User: This nanobody covers a mostly helical patch on an ABC transporter substrate-binding protein from unclassified Deltaproteobacteria.

Target: MACLRRGLGCWVLILALSWAGPSPLLAGGPLQLVRDTIDQLTNILQIPLSPDGSRTPQRSVLLHRALELGFDFSGMARMSLGSHWERLAARQNEFVPVFTAFAERAYLVKIESLKDMKVVYLRERVDRRMAQVDTRVEPPVGEYIPVNYRLHLVGGEWKIYDVLIGNVSVVENYRAQFQRVLRYASFDNLLKRLQENLPERES

Starting nanobody: QVQLQESGGGLVQAGGSLRLSCAVSGISASATLSYWYRQAPGKQRELVAIIVNRKLTDYADSAKGRFTISRDNTKNTVYLQMDNLKPEDTAVYYCNAQYKNTHYWGQGTQVTVSS

Backbone model:
Amino acid sequence: MACLRRGLGCWVLILALSWAGPSPLLAGGPLQLVRDTIDQLTNILQIPLSPDGSRTPQRSVLLHRALELGFDFSGMARMSLGSHWERLAARQNEFVPVFTAFAERAYLVKIESLKDMKVVYLRERVDRRMAQVDTRVEPPVGEYIPVNYRLHLVGGEWKIYDVLIGNVSVVENYRAQFQRVLRYASFDNLLKRLQENLPERES
Amino acid sequence: QVQLQESGGGLVQAGGSLRLSCAVSGISASATLSYWYRQAPGKQRELVAIIVNRKLTDYADSAKGRFTISRDNTKNTVYLQMDNLKPEDTAVYYCNAQYKNTHYWGQGTQVTVSS
Repeated sequence: MACLRRGLGCWVLILALSWAGPSPLLAGGPLQLVRDTIDQLTNILQIPLSPDGSRTPQRSVLLHRALELGFDFSGMARMSLGSHWERLAARQNEFVPVFTAFAERAYLVKIESLKDMKVVYLRERVDRRMAQVDTRVEPPVGEYIPVNYRLHLVGGEWKIYDVLIGNVSVVENYRAQFQRVLRYASFDNLLKRLQENLPERES
Repeated sequence: QVQLQESGGGLVQAGGSLRLSCAVSGISASATLSYWYRQAPGKQRELVAIIVNRKLTDYADSAKGRFTISRDNTKNTVYLQMDNLKPEDTAVYYCNAQYKNTHYWGQGTQVTVSS
């Protein structure tokens, strides 16, 4: 009789504790995903040159895999096209790989330029299937740069879908640029611009 | 002081298997990138495998599908499982741990694959 009433109250308390979030043994949170991604990329960038002075082939493979583990590039591609995503339904499978290669290169250039700078992890905010991780980059000289990451769940895993550099969303910036190209030029022109920027600096 | 000690080498017939171990002391293996290299007589040292973590590994073409690099953080040890060994796999195998810009080397362990 008293055990049953205490049992119901204990069940409520147990359920509340179960909702406190995942245990360390189950999965890492959004902050751990961002930290792991940055640490992996910066470590892979330090892989030594081959004896002949060239970069090892494994460096490129590992960089690509580390980016795919951390980022949802197909989601970023969709969000960067905005309303055009649905209008271009037949061309989505053509766009996503081109966008992914472009975005991967752009982010690698950025993180390599910051490799000697300290990353400070400030806070993590989680709202259901969405999260934000706030960081700042501390250069040896000059002002600190806020770099924030937006994440969502993909197949039960946290993935980055946007980066805010100096409070400017990379995805929203791409979206504005792509909408301008699609207004005054064609989808084929957009693909060509993205492909042509793969071998050169994107700026 | 960081030290790496390889073990598990030896003589094996073609088609056999060996498991190399690299015991790491003085630093946590989980804080490093780990490598296996090999050097056959008269040849340059070549990369065999890299591990960043459980999900991020890669191999030289000659090792793909036959060799598996792994790490046990509780034992602070890096492994190379070598299956379907061939005479051309005969070499001294070296482990290497990278912490930032510094590389630490083991003394090597001989692997000899007879036909």

What does that surface offer?

Model: The target presents nonpolar I44, I47, P48, V61, L62 and L69 among polar Q40, N43, Q46, Q58 and R65. The nanobody meets them mainly through CDR2. Numbering is sequential along each chain, and residues below are the nanobody's unless marked as the target's. All structures and binding changes here are computed, not measured.

User: What do Y35→L and I50→Y do to the starting design?

Model: Computed binding goes down sharply. Y35 in CDR1 rests on target P48, and I50 in CDR2 on target Q58 and L62. The variant has no reliable pose, so losing one ring or crowding in another could be responsible.

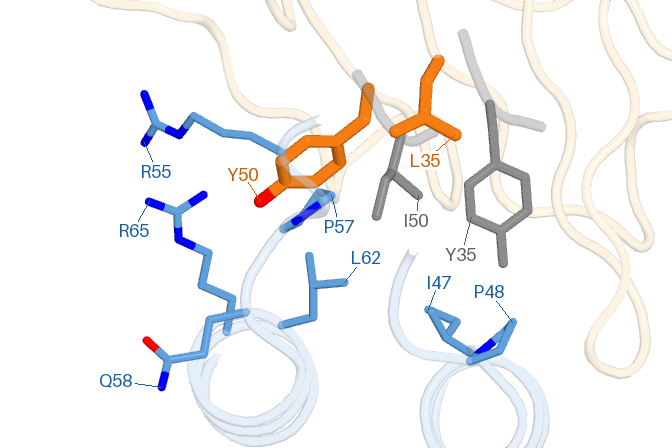
Y35→L and I50→Y near target P48, Q58 and L62, with old side chains gray, new ones orange and target residues blue. The close-ups each come from a single predicted structure, whose polar contacts are dashed; only those that persist from model to model count as bonds in the text.

User: How about Y59→F with H103→N?

Model: Predicted binding is about unchanged. Position 59 hydrogen-bonds to target Q58 through its backbone, which phenylalanine preserves. In CDR3, N103 loses histidine's contact with target P48, while Y35 picks up target I47.

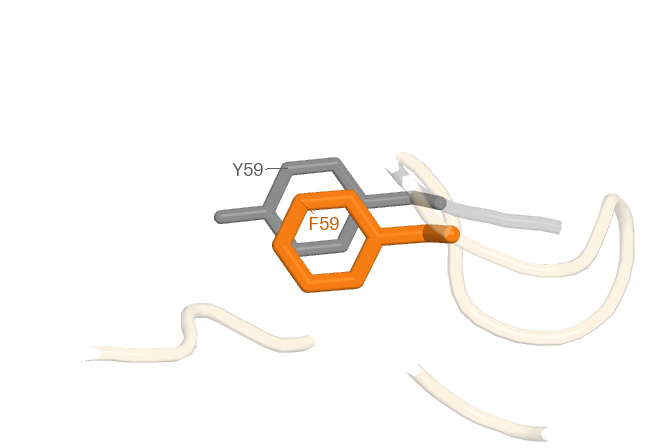
Y59→F, with no target residue near enough to draw.

User: And K55→W with T57→V?

Model: Computed binding stays roughly level. W55 trades target L69 for target P24, and Y35 again reaches target I47. V57 keeps the backbone hydrogen bond to target R65, so threonine's hydroxyl seems dispensable.

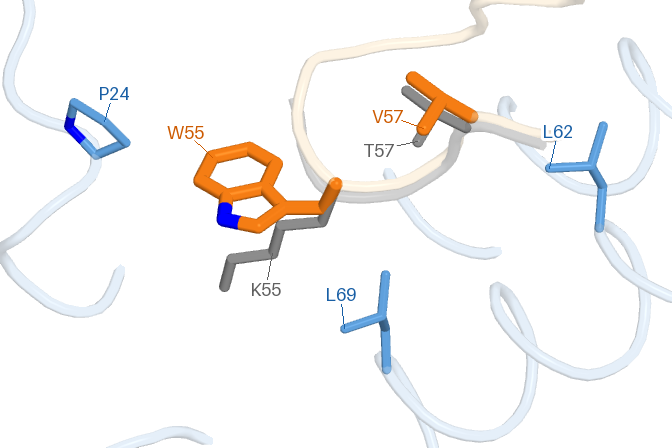
K55→W and T57→V with target P24, L62 and L69.

User: What follows from L56→Y and Y59→S?

Model: The pair is predicted to weaken binding greatly. L56 nestles among target Q40, R65, A66 and L69, where tyrosine may be too bulky. S59 could in principle keep its backbone bond, but no dependable pose emerges to show this.

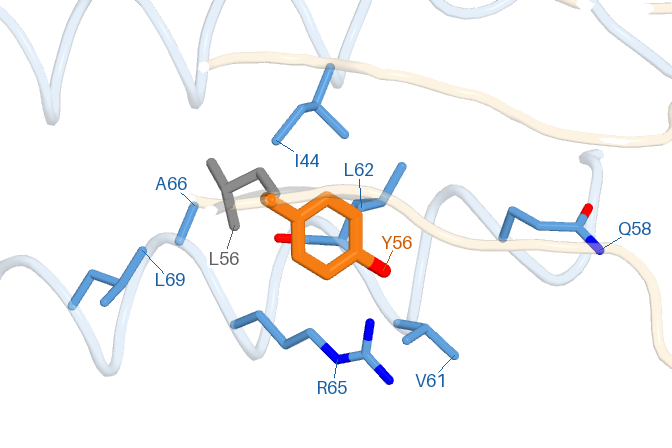
L56→Y overlaid on the earlier pose, near target R65, A66 and L69.

User: What about V52→W and N53→L?

Model: This variant is predicted to bind far worse. In CDR2, V52 lies against target I44, and N53 grazes target Q40. Tryptophan may overfill valine's space, though the pose is too uncertain to tell.

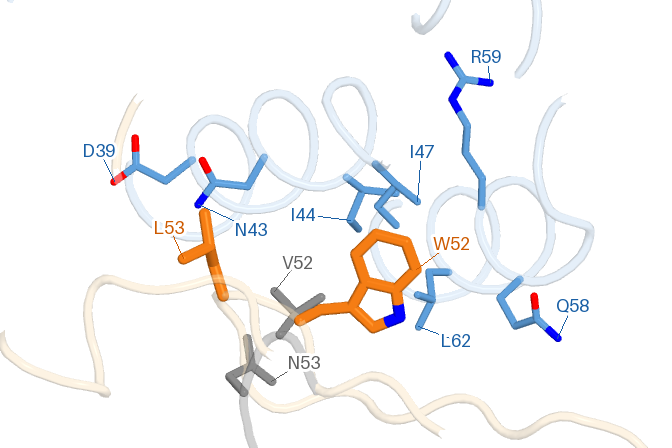
V52→W and N53→L overlaid on the earlier pose, near target N43, I44 and L62.

User: How do L56→T and Q98→E fare?

Model: Computed binding drops steeply, leaving no trustworthy pose. Threonine offers less nonpolar surface than leucine. Q98 in CDR3 hydrogen-bonds to the backbone of target Q46, and glutamate lacks its amide donor. Either loss could matter.

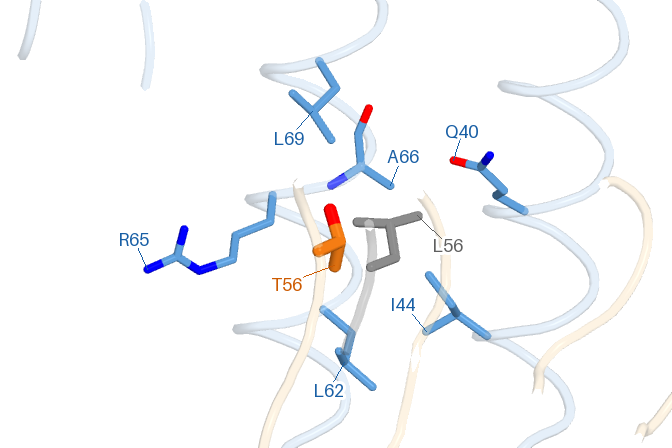
L56→T near target Q40, R65, A66 and L69.

User: And I50→F with Q98→H?

Model: They are predicted to weaken binding severely. Rings replace the residues touching target Q58 and L62 and bonding to target Q46, and the complex cannot be placed reliably. As with tyrosine earlier, position 50 may lack room.

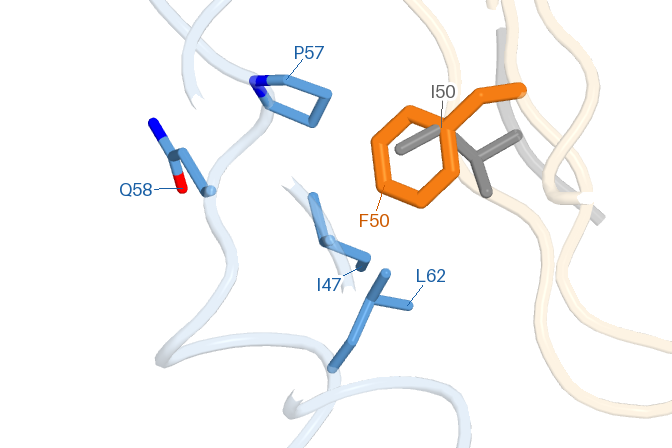
I50→F near target I47, P57, Q58 and L62.

User: What happens with K55→R and D58→Y?

Model: This design is predicted to bind better and becomes the current lead. R55 still touches target L69. Y58 keeps aspartate's contacts with target Q58, V61 and L62 and adds target P57, plausibly because a broad ring suits this largely nonpolar stretch. V52 gains target L62, while Y59 loses its backbone bond. Neither mutation is tested alone.

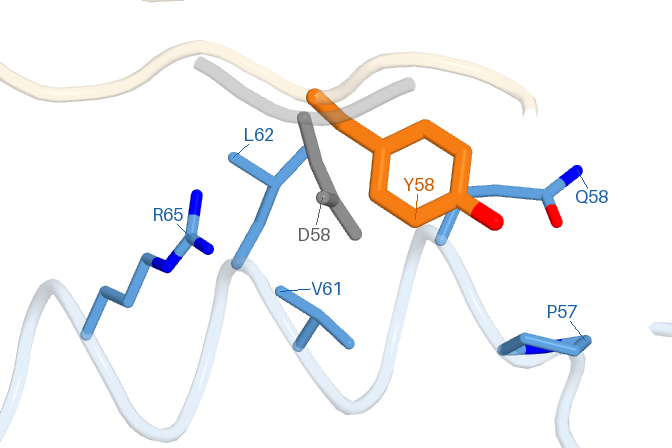
D58→Y beside target P57, Q58, V61 and L62.

User: On that lead, what do R55→I and Q98→H do?

Model: Computed binding goes down a long way. I55 only brushes target L69 and Q40. H98 still touches target Q46 but loses the hydrogen bond to its backbone, perhaps because a rigid ring cannot match glutamine's reach.

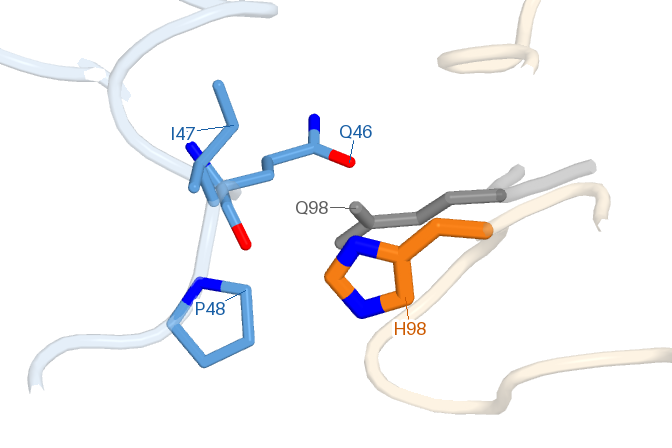
Q98→H beside target Q46, I47 and P48.

User: How about L33→I with Y58→D?

Model: The variant is predicted to bind worse. I33 in CDR1 keeps leucine's contact with target N43. Restoring aspartate gives up target P57, and V52 loses target L62, although Y59's bond returns. The missing ring is the likelier cause.

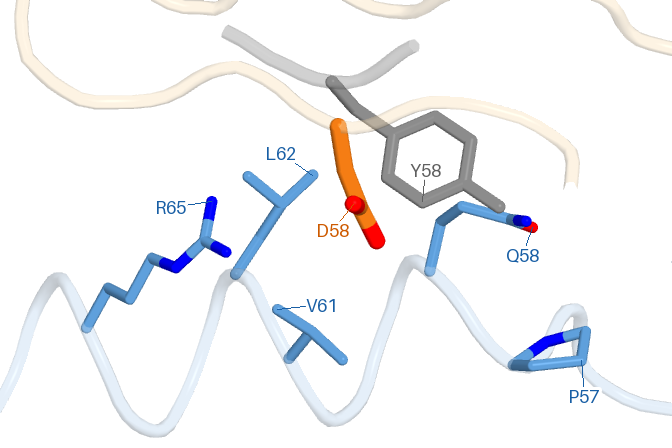
Y58→D near target P57, Q58, V61 and L62.

User: And Y58→T with K100→T?

Model: Together they are predicted to weaken binding substantially. The short T58 misses target P57 and V61, and I50 slips off target Q58. Position 100 in CDR3 skims target Q46 either way, which points toward position 58.

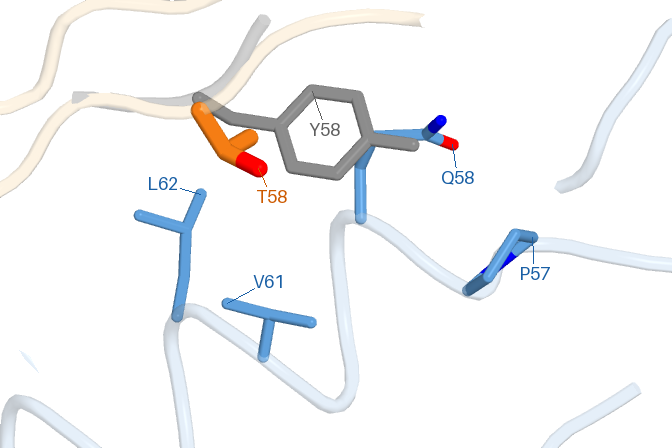
Y58→T near target P57, Q58, V61 and L62.

User: What comes of L33→I with N53→T?

Model: Computed binding hardly moves, despite added contact. I33 touches target I47 as well as N43, and T53 settles against target Q40, which asparagine only grazed. This apparent tolerance of I33 supports blaming Y58→D earlier.

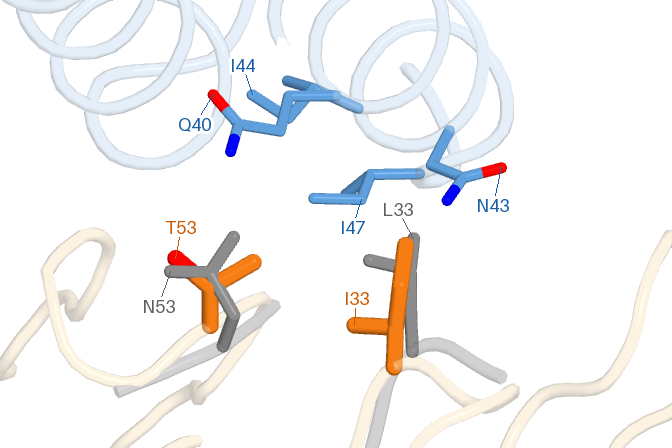
L33→I and N53→T with target Q40, N43, I44 and I47.

User: What about T57→Y and Y58→L?

Model: This pair is predicted to bind much worse. Y57 retains the backbone bond to target R65, and Y35 gains target I47. However, L58 misses target P57, and V52 loses target L62. Nonpolar character alone seems insufficient at 58, though Y57 may contribute.

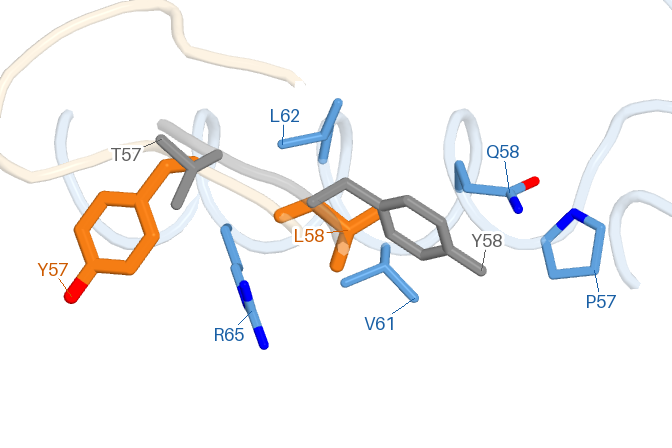
T57→Y and Y58→L with target P57, Q58, V61, L62 and R65.

User: And N53→T with T57→I?

Model: Computed binding goes up, making this the current lead. T53 again rests against target Q40, while I57 gives up the backbone bond to target R65 and just brushes target L62. These contacts do not fully explain the gain, since T53 brought none alongside I33.

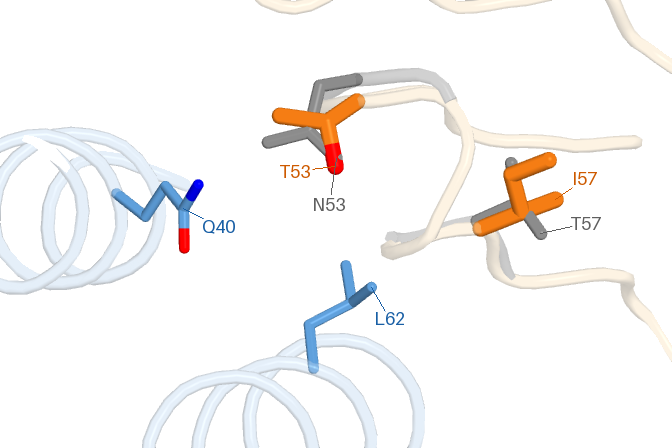
N53→T and T57→I with target Q40 and L62.

User: What do L56→A and Q98→N do to this lead?

Model: They are predicted to weaken binding drastically, and no credible pose remains. Alanine would leave a gap among target Q40, R65, A66 and L69, and asparagine may be too short to reach the backbone of target Q46.

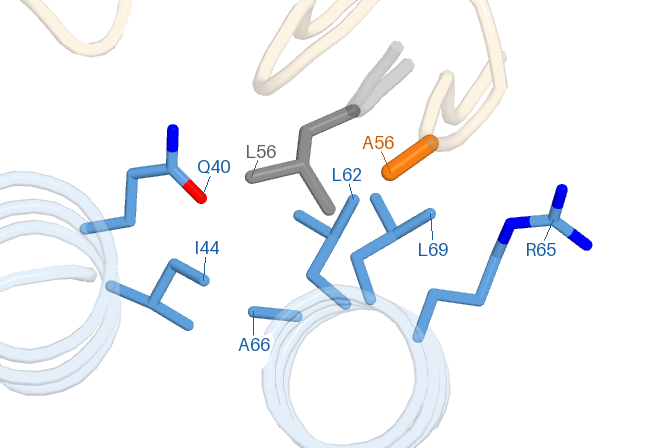
L56→A near target Q40, R65, A66 and L69.

User: How do L33→E and T53→A fare?

Model: Computed binding falls heavily. E33 keeps target N43 but loses target I47, and A53 has little hold on target Q40. A charge beside a nonpolar residue and a shortened side chain could both be costly.

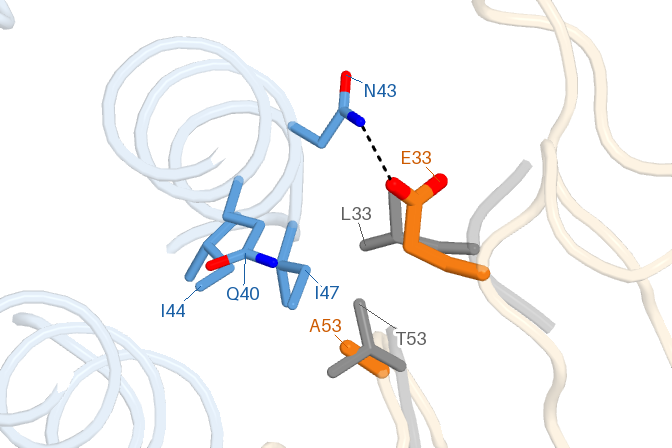
L33→E and T53→A with target Q40, N43, I44 and I47.

User: Which design comes out best overall?

Model: The current lead, carrying N53→T, K55→R, T57→I and D58→Y, is predicted to bind far better than the start, with a confidently modelled interface. In this model, R55 also forms a backbone hydrogen bond to target R65 and a salt bridge with target E157.

Final nanobody: QVQLQESGGGLVQAGGSLRLSCAVSGISASATLSYWYRQAPGKQRELVAIIVTRRLIYYADSAKGRFTISRDNTKNTVYLQMDNLKPEDTAVYYCNAQYKNTHYWGQGTQVTVSS

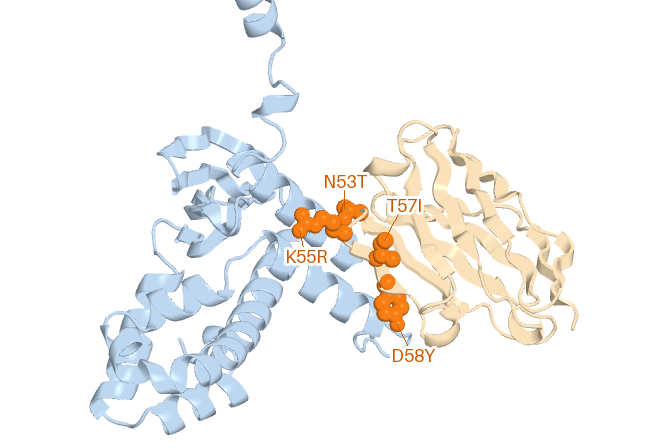
The final complex, with the target pale blue, the nanobody pale orange and mutated side chains as orange spheres.

User: What does this target want from a binder?

Model: The predictions favor a closely fitting, largely nonpolar CDR2. That means tyrosine at 58 across target P57, Q58, V61 and L62, leucine at 56 among target Q40, R65, A66 and L69, and compact aliphatic residues at 50 and 52 against target L62 and I44. Arginine at 55 and threonine at 53, with isoleucine at 57, complete the loop. Outside it, they favor leucine or isoleucine at 33 near target N43 and I47, and glutamine at 98 bonding to the backbone of target Q46.

They disfavor rings at 50 and 52, smaller residues at 58, a negative charge at 33, and the replacements tried at 56 and 98. Because every round pairs mutations, each single-position preference remains an inference.